# Pairing a minibinder with the strand edge of a FlgD Ig-like domain

An exposed β-strand poses a twofold chemical problem: a partner must satisfy its backbone hydrogen bonds while accommodating the side chains that project from either face. Here the strand belonged to a FlgD Ig-like domain-containing protein from the FCB group, and the partner was an 85-residue minibinder. All structures and binding outcomes were computed, and none was measured in the laboratory.

Target sequence: MNQTFFMISDIMEQTHVLLVVYNILGREVVQLVDQVQSPGQHSTIWNARDSRGYSVSSGLNLYRLVTENGFIETRRMILLK

Starting binder sequence: QLLKYPQRVYVFQVDEEPMKEVVREAAKAIEKFSHSPVNKEDAKKVLEELLEKLEKVYEALPDRESNRDTYEKLKKVIEDFIERL

In the starting model, binder residues 8–14 paired with target residues 4–10, and the binder's first helix lay against target Phe6, Ile8 and residues 38–43. Each round was built on and compared with the best design so far, called the reference.

## The loop before the strand and the first helix

Round 1 made Q7F in a binder loop, where glutamine had touched target Phe71. Afterwards, the binder was predicted to hold the target about as tightly as the reference did. The ring reached target Ser9, Ile11, Val17, Leu65 and Phe71, and binder Pro6 gained a backbone hydrogen bond to target Met12, which binder Tyr5 no longer touched. The extra contacts brought no clear gain, and the change was not kept.

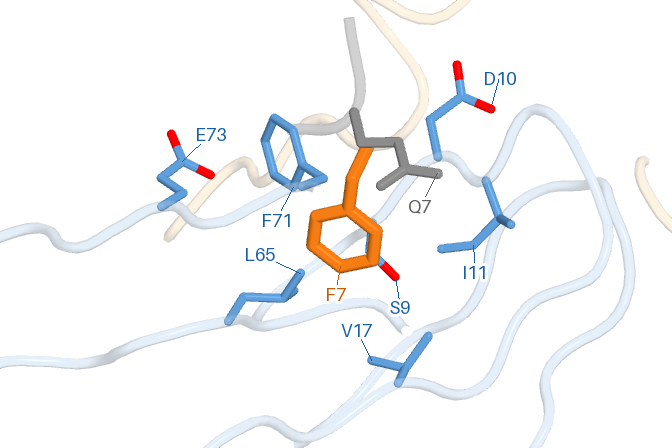
Q7F near target Ile11, Leu65 and Phe71, with the old side chain gray, the new one orange and target residues blue. Throughout, dashed lines are the polar contacts of just the one model drawn; the text goes by what most predictions agree on, which may be fewer bonds.

Round 2 introduced I30P in the first helix, where isoleucine had rested against target Gln41. This was expected to weaken the complex. No reliable pose emerged, plausibly because proline lacks the amide hydrogen that a helix needs.

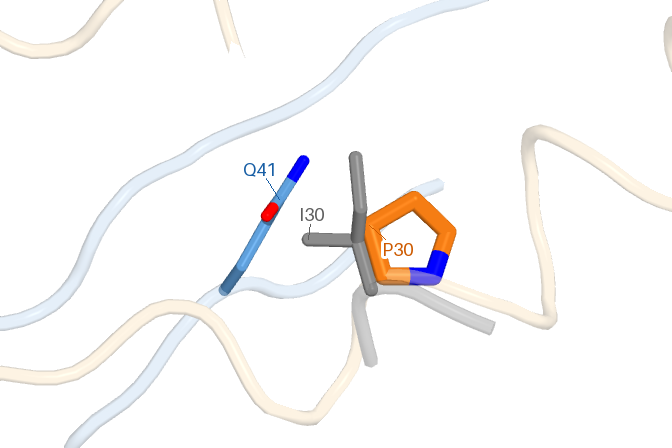
I30P beside target Gln41.

Round 3 made A27D in the same helix, replacing an alanine that lay against target Ile8. Predicted affinity fell. The binding arrangement was uncertain, but a carboxylate would probably be costly to bury against that hydrocarbon side chain.

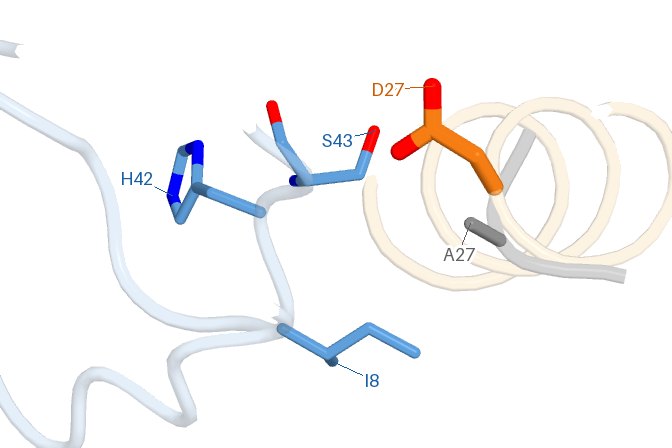
A27D laid onto the earlier design's pose, with target Ile8, His42 and Ser43.

## The paired strand and its flanking contacts

Round 4 combined Q7Y, Q13K and H35N. Binder Gln7 had touched target Phe71; Gln13, in the strand, had hydrogen-bonded to target Gln3 and contacted Phe5 and Leu80. Helical His35 had hydrogen-bonded to target Ser38, Pro39 and Gln41 and leaned on His42. The modelled hold was looser than the reference's, and without a dependable pose no single cause could be assigned.

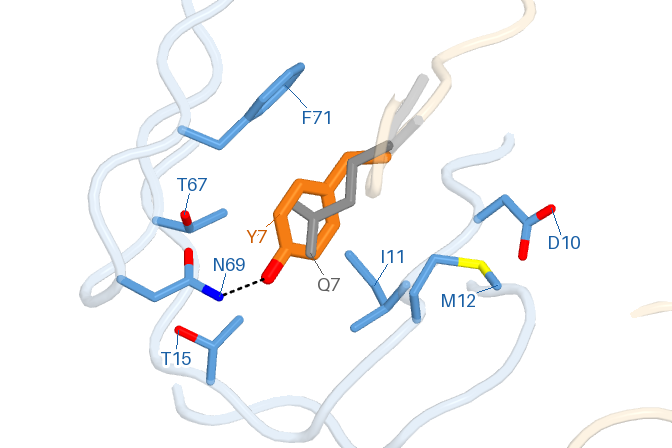
Q7Y near target Met12, Asn69 and Phe71.

Round 5 made F12L, V23Y and F81D. The binder's strand residue Phe12 had covered target Phe6 and Ile8, helical Val23 had met target Phe6, and Phe81, in the third helix, had touched target Gln41. The set was expected to weaken the complex. Its placement was unresolved; lost aromatic packing or crowding by tyrosine may have contributed.

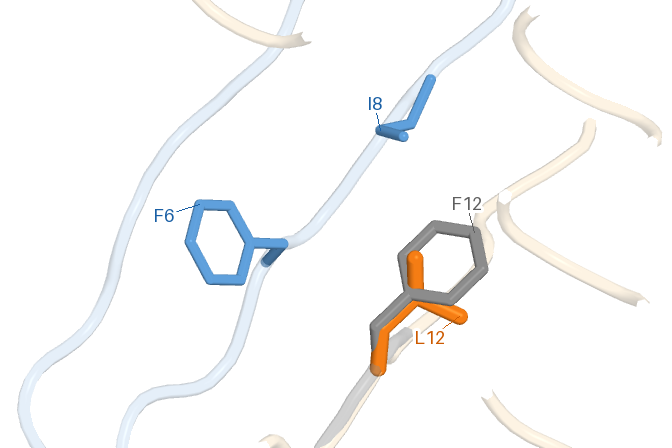
F12L beside target Phe6 and Ile8.

Round 6 applied Q7Y, Q13N and H35D to the binder residues that had contacted target Phe71, Gln3 and His42, respectively. Computed affinity dropped. Again there was no trustworthy pose from which to separate the effects.

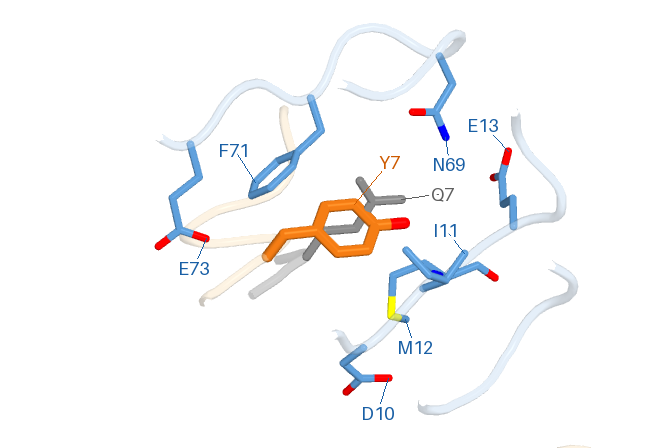
Q7Y laid onto the earlier design's pose, near target Met12, Asn69 and Phe71.

Round 7 made Y10L at a binder strand position whose backbone hydrogen-bonded to target Ile8. The predicted grip matched the reference's closely. Leucine preserved that bond while nearby packing shifted, suggesting that the backbone mattered more here than the ring. The starting design remained the reference.

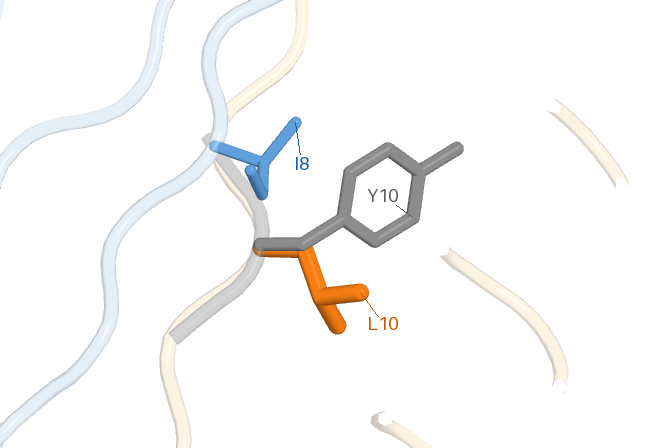
Y10L beside target Ile8.

## The helix face over target Ile8

Round 8 made A27L, replacing the binder's small contact with target Ile8. This was expected to strengthen the complex greatly. Leucine packed against the same residue, binder Ile30 joined it, and binder Glu31 gained a hydrogen bond to the backbone of target Ser43, although binder Phe12 lost touch with target Ile8. The larger nonpolar side chain probably filled space that alanine had left open. This design became the reference.

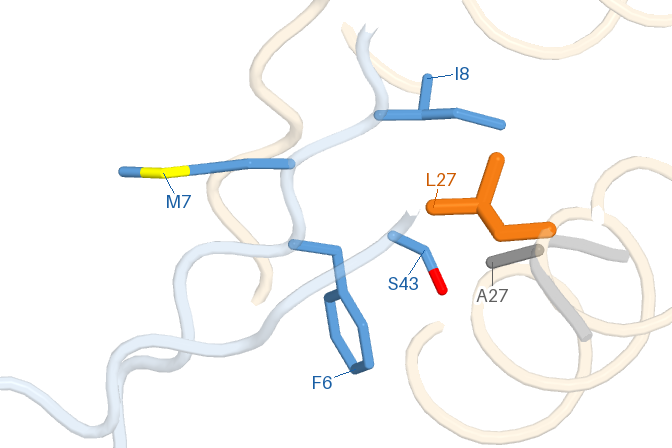
A27L among target Phe6, Ile8 and Ser43.

## The strand ends and the polar rim

Round 9 combined Q1N, Q7Y and Q13L. Binder Gln1 had made no lasting contact, and Gln7 had touched target Phe71. In this reference, binder Gln13 contacted target Phe5 and hydrogen-bonded to Gln3 and the Ile78 backbone. Predicted affinity declined. Asn1 stayed free, Tyr7 met target Ile11, Met12, Asn69 and Phe71, and Leu13 lay against target Gln3 and Phe5. Losing the glutamine's hydrogen bonds may have been costly in this setting.

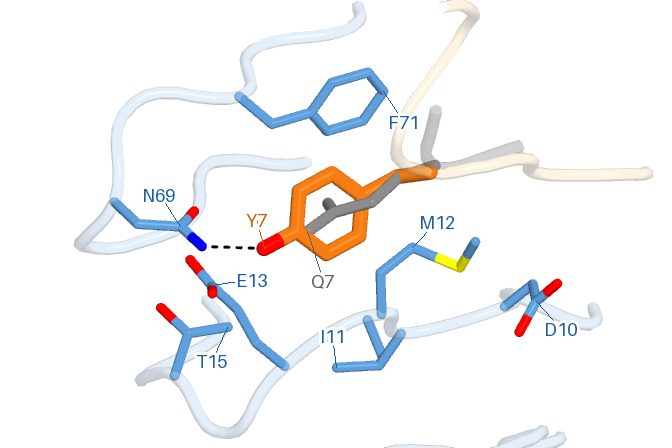
Q7Y near target Ile11, Met12, Asn69 and Phe71.

Round 10 made R8V, E31V and R84D. Binder Arg8 had paired through its backbone with target Asp10, and Arg84 had formed a salt bridge to that residue. Binder Glu31 had contacted target Gln41 and His42 and hydrogen-bonded to Ser43. The binder was predicted to hold on far more loosely. Val8 only grazed the target, Val31 kept the packing without the hydrogen bonds, and Asp84 made no persistent contact. The combined polar losses were a likely cause.

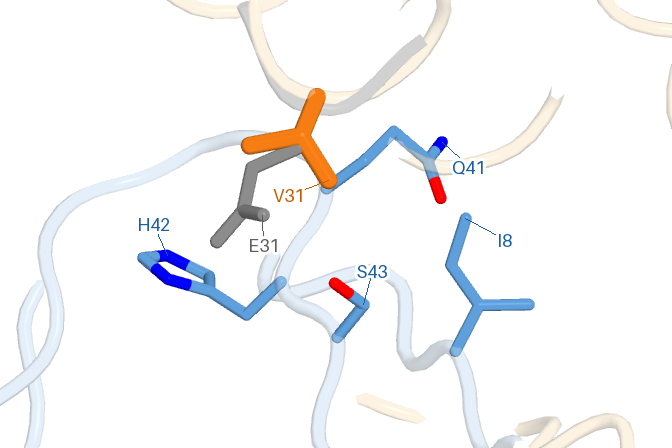
E31V beside target Gln41, His42 and Ser43.

Round 11 combined P6R, Q7Y and H35N. Binder Pro6 and Gln7 had touched target Met12 and Phe71, respectively, and His35 had hydrogen-bonded to the target backbone at Pro39 and Gln41. A much weaker complex was expected. No convincing pose was found, so contacts could not explain the loss.

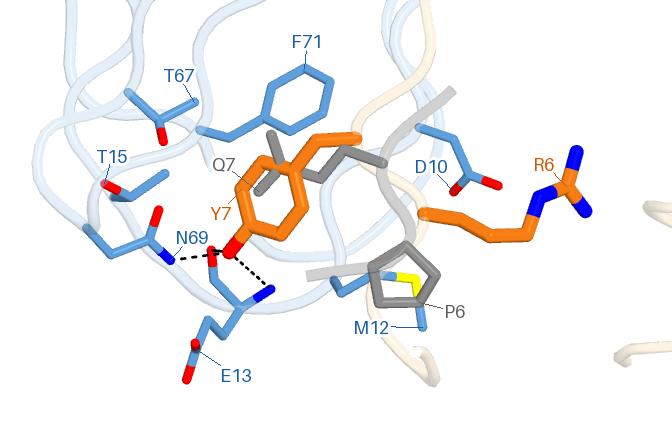
Q7Y and P6R near target Met12, Asn69 and Phe71.

Round 12 made L2M, Q13L and R24I. Binder Leu2 had no stable contact, Gln13 had bridged target Gln3 and Ile78, and helical Arg24 had lain against target Phe6. Modelled affinity fell sharply. The pose was too uncertain to single out a cause.

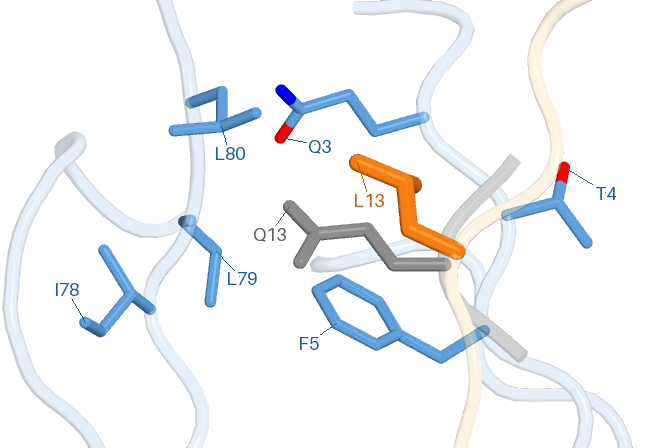
Q13L near target Gln3, Phe5 and Ile78.

Round 13 tested Q7Y alone, replacing the binder glutamine that touched target Phe71. The predicted hold was looser than the reference's. Tyrosine contacted target Ile11, Met12, Thr67, Asn69 and Phe71 and hydrogen-bonded to Asn69. These added contacts did not explain the decline.

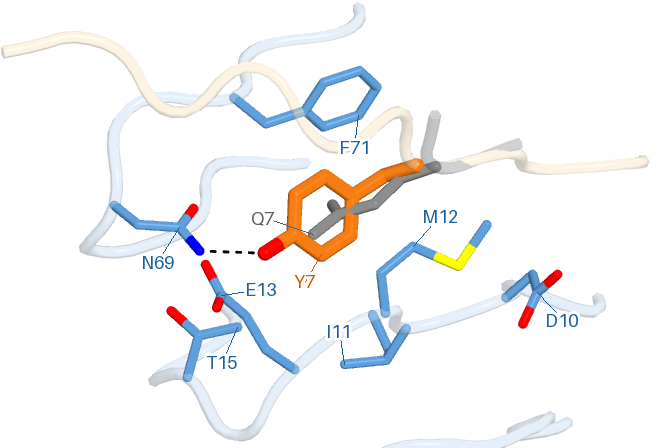
Q7Y near target Ile11, Met12, Asn69 and Phe71.

## The two faces of the paired strand

Round 14 combined V9I, F12W and L27M. Binder Val9 had contacted target Ser9, Tyr63 and Glu73; on the other face, binder Phe12 and Leu27 had met target Phe6 and Ile8, respectively. The changes were expected to weaken the complex severely. No pose was well supported, and the bulkier strand residues may have crowded the interface.

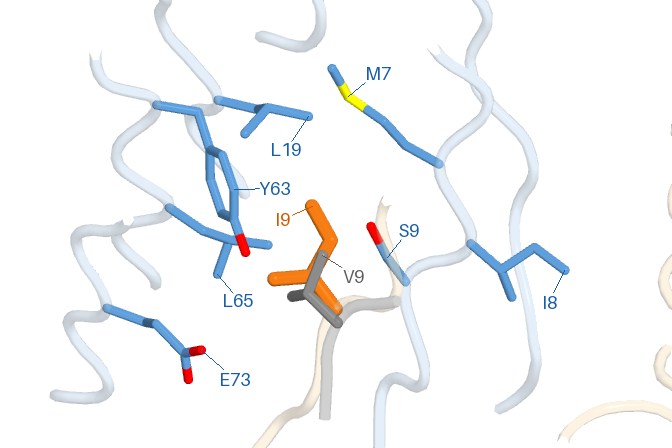
V9I near target Ser9, Tyr63 and Glu73.

Round 15 made D15I, V23I and L27T, at binder positions that had touched target Gln3, Phe6 and Ile8, respectively. Computed affinity decreased. Each replacement kept its partner, but binder Ile30 lost target Ile8 and binder Glu31 lost its bond to the target Ser43 backbone. This undid contacts gained with A27L, implicating the smaller threonine without isolating it.

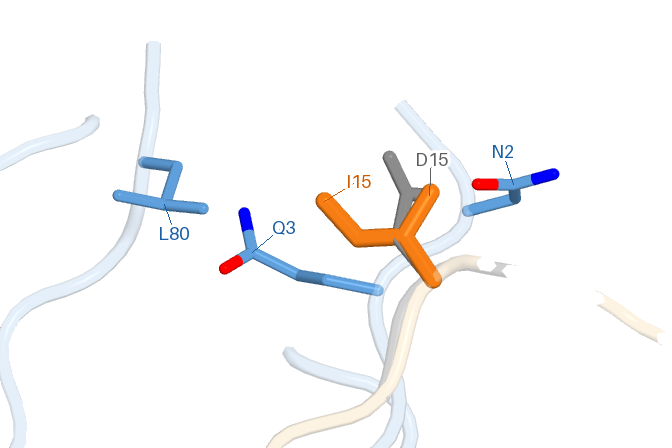
D15I near target Asn2, Gln3 and Leu80.

Round 16 made Q13Y, replacing the binder glutamine that touched target Phe5 and hydrogen-bonded to Gln3 and Ile78. The modelled grip was far looser. Tyrosine contacted target Gln3 and Phe5 but formed neither bond, and the distant binder Glu31 also lost contacts. The rigid ring may have disturbed the seating of the whole binder.

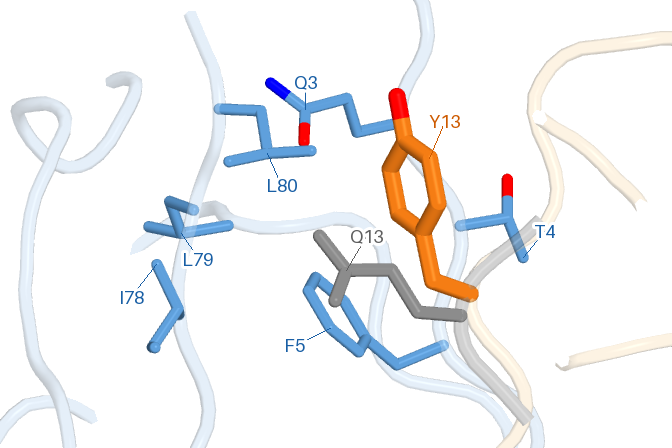
Q13Y near target Gln3, Phe5 and Ile78.

Round 17 combined Q7Y, V11D and Q13L. Binder Gln7 had touched target Phe71, strand residue Val11 had packed against target Phe5, Met7 and Tyr63, and Gln13 had bridged target Gln3 and Ile78. The set was expected to strengthen the complex. Asp11 formed a salt bridge with target Arg75 and a hydrogen bond with Tyr63, Leu13 settled against target Phe5, Met77 and Leu79, and Tyr7 touched target Met12. Binder Val9 also gained a backbone hydrogen bond to target Arg75.

Because Q7Y and Q13L had appeared together in the weaker round 9 design, the new charge pair plausibly supported a different packing arrangement, although V11D was never tested alone. All three changes were kept.

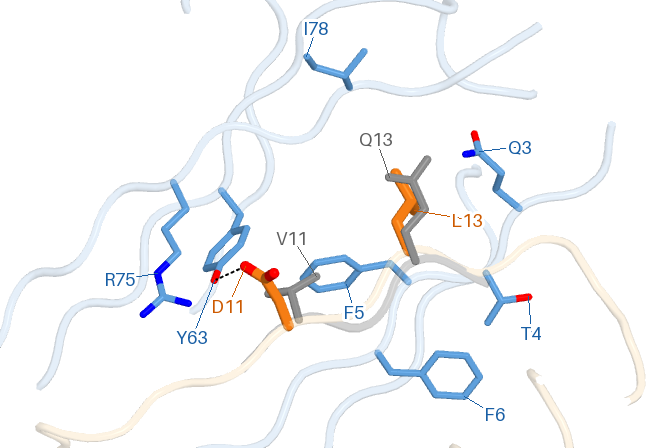
Q13L and V11D near target Phe5, Tyr63 and Arg75.

## The assembled interface

The round 17 design was the best overall, carrying Q7Y, V11D, Q13L and A27L. Its interface was modelled with confidence, and its predicted binding far exceeded that of the starting design.

Final binder sequence: QLLKYPYRVYDFLVDEEPMKEVVREALKAIEKFSHSPVNKEDAKKVLEELLEKLEKVYEALPDRESNRDTYEKLKKVIEDFIERL

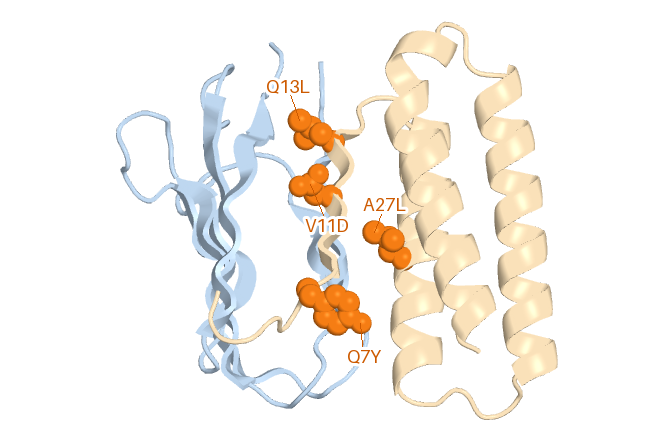
The final complex, with the target pale blue, the binder pale orange and side chains that differ from the start as orange spheres.

The predictions favored backbone pairing of binder residues 8, 10, 12 and 14 with target Asp10, Ile8, Phe6 and Thr4. On one face, they favored nonpolar cover for target Phe6 and Ile8 from binder Phe12, Val23, Ile30 and especially Leu27, the only individually established gain. On the other, they favored binder Asp11 beside target Tyr63 and Arg75, together with Leu13 against target Phe5, Met77 and Leu79. The best model also retained polar links from binder Glu31 to target Ser43, His35 to the target Pro39 backbone, and Arg84 to target Asp10.

The predictions disfavored aspartate at binder position 27, proline at 30, tyrosine at 13 and the joint replacement of Arg8, Glu31 and Arg84. An aromatic ring at binder position 7 offered no predicted benefit by itself, however many neighbors it touched.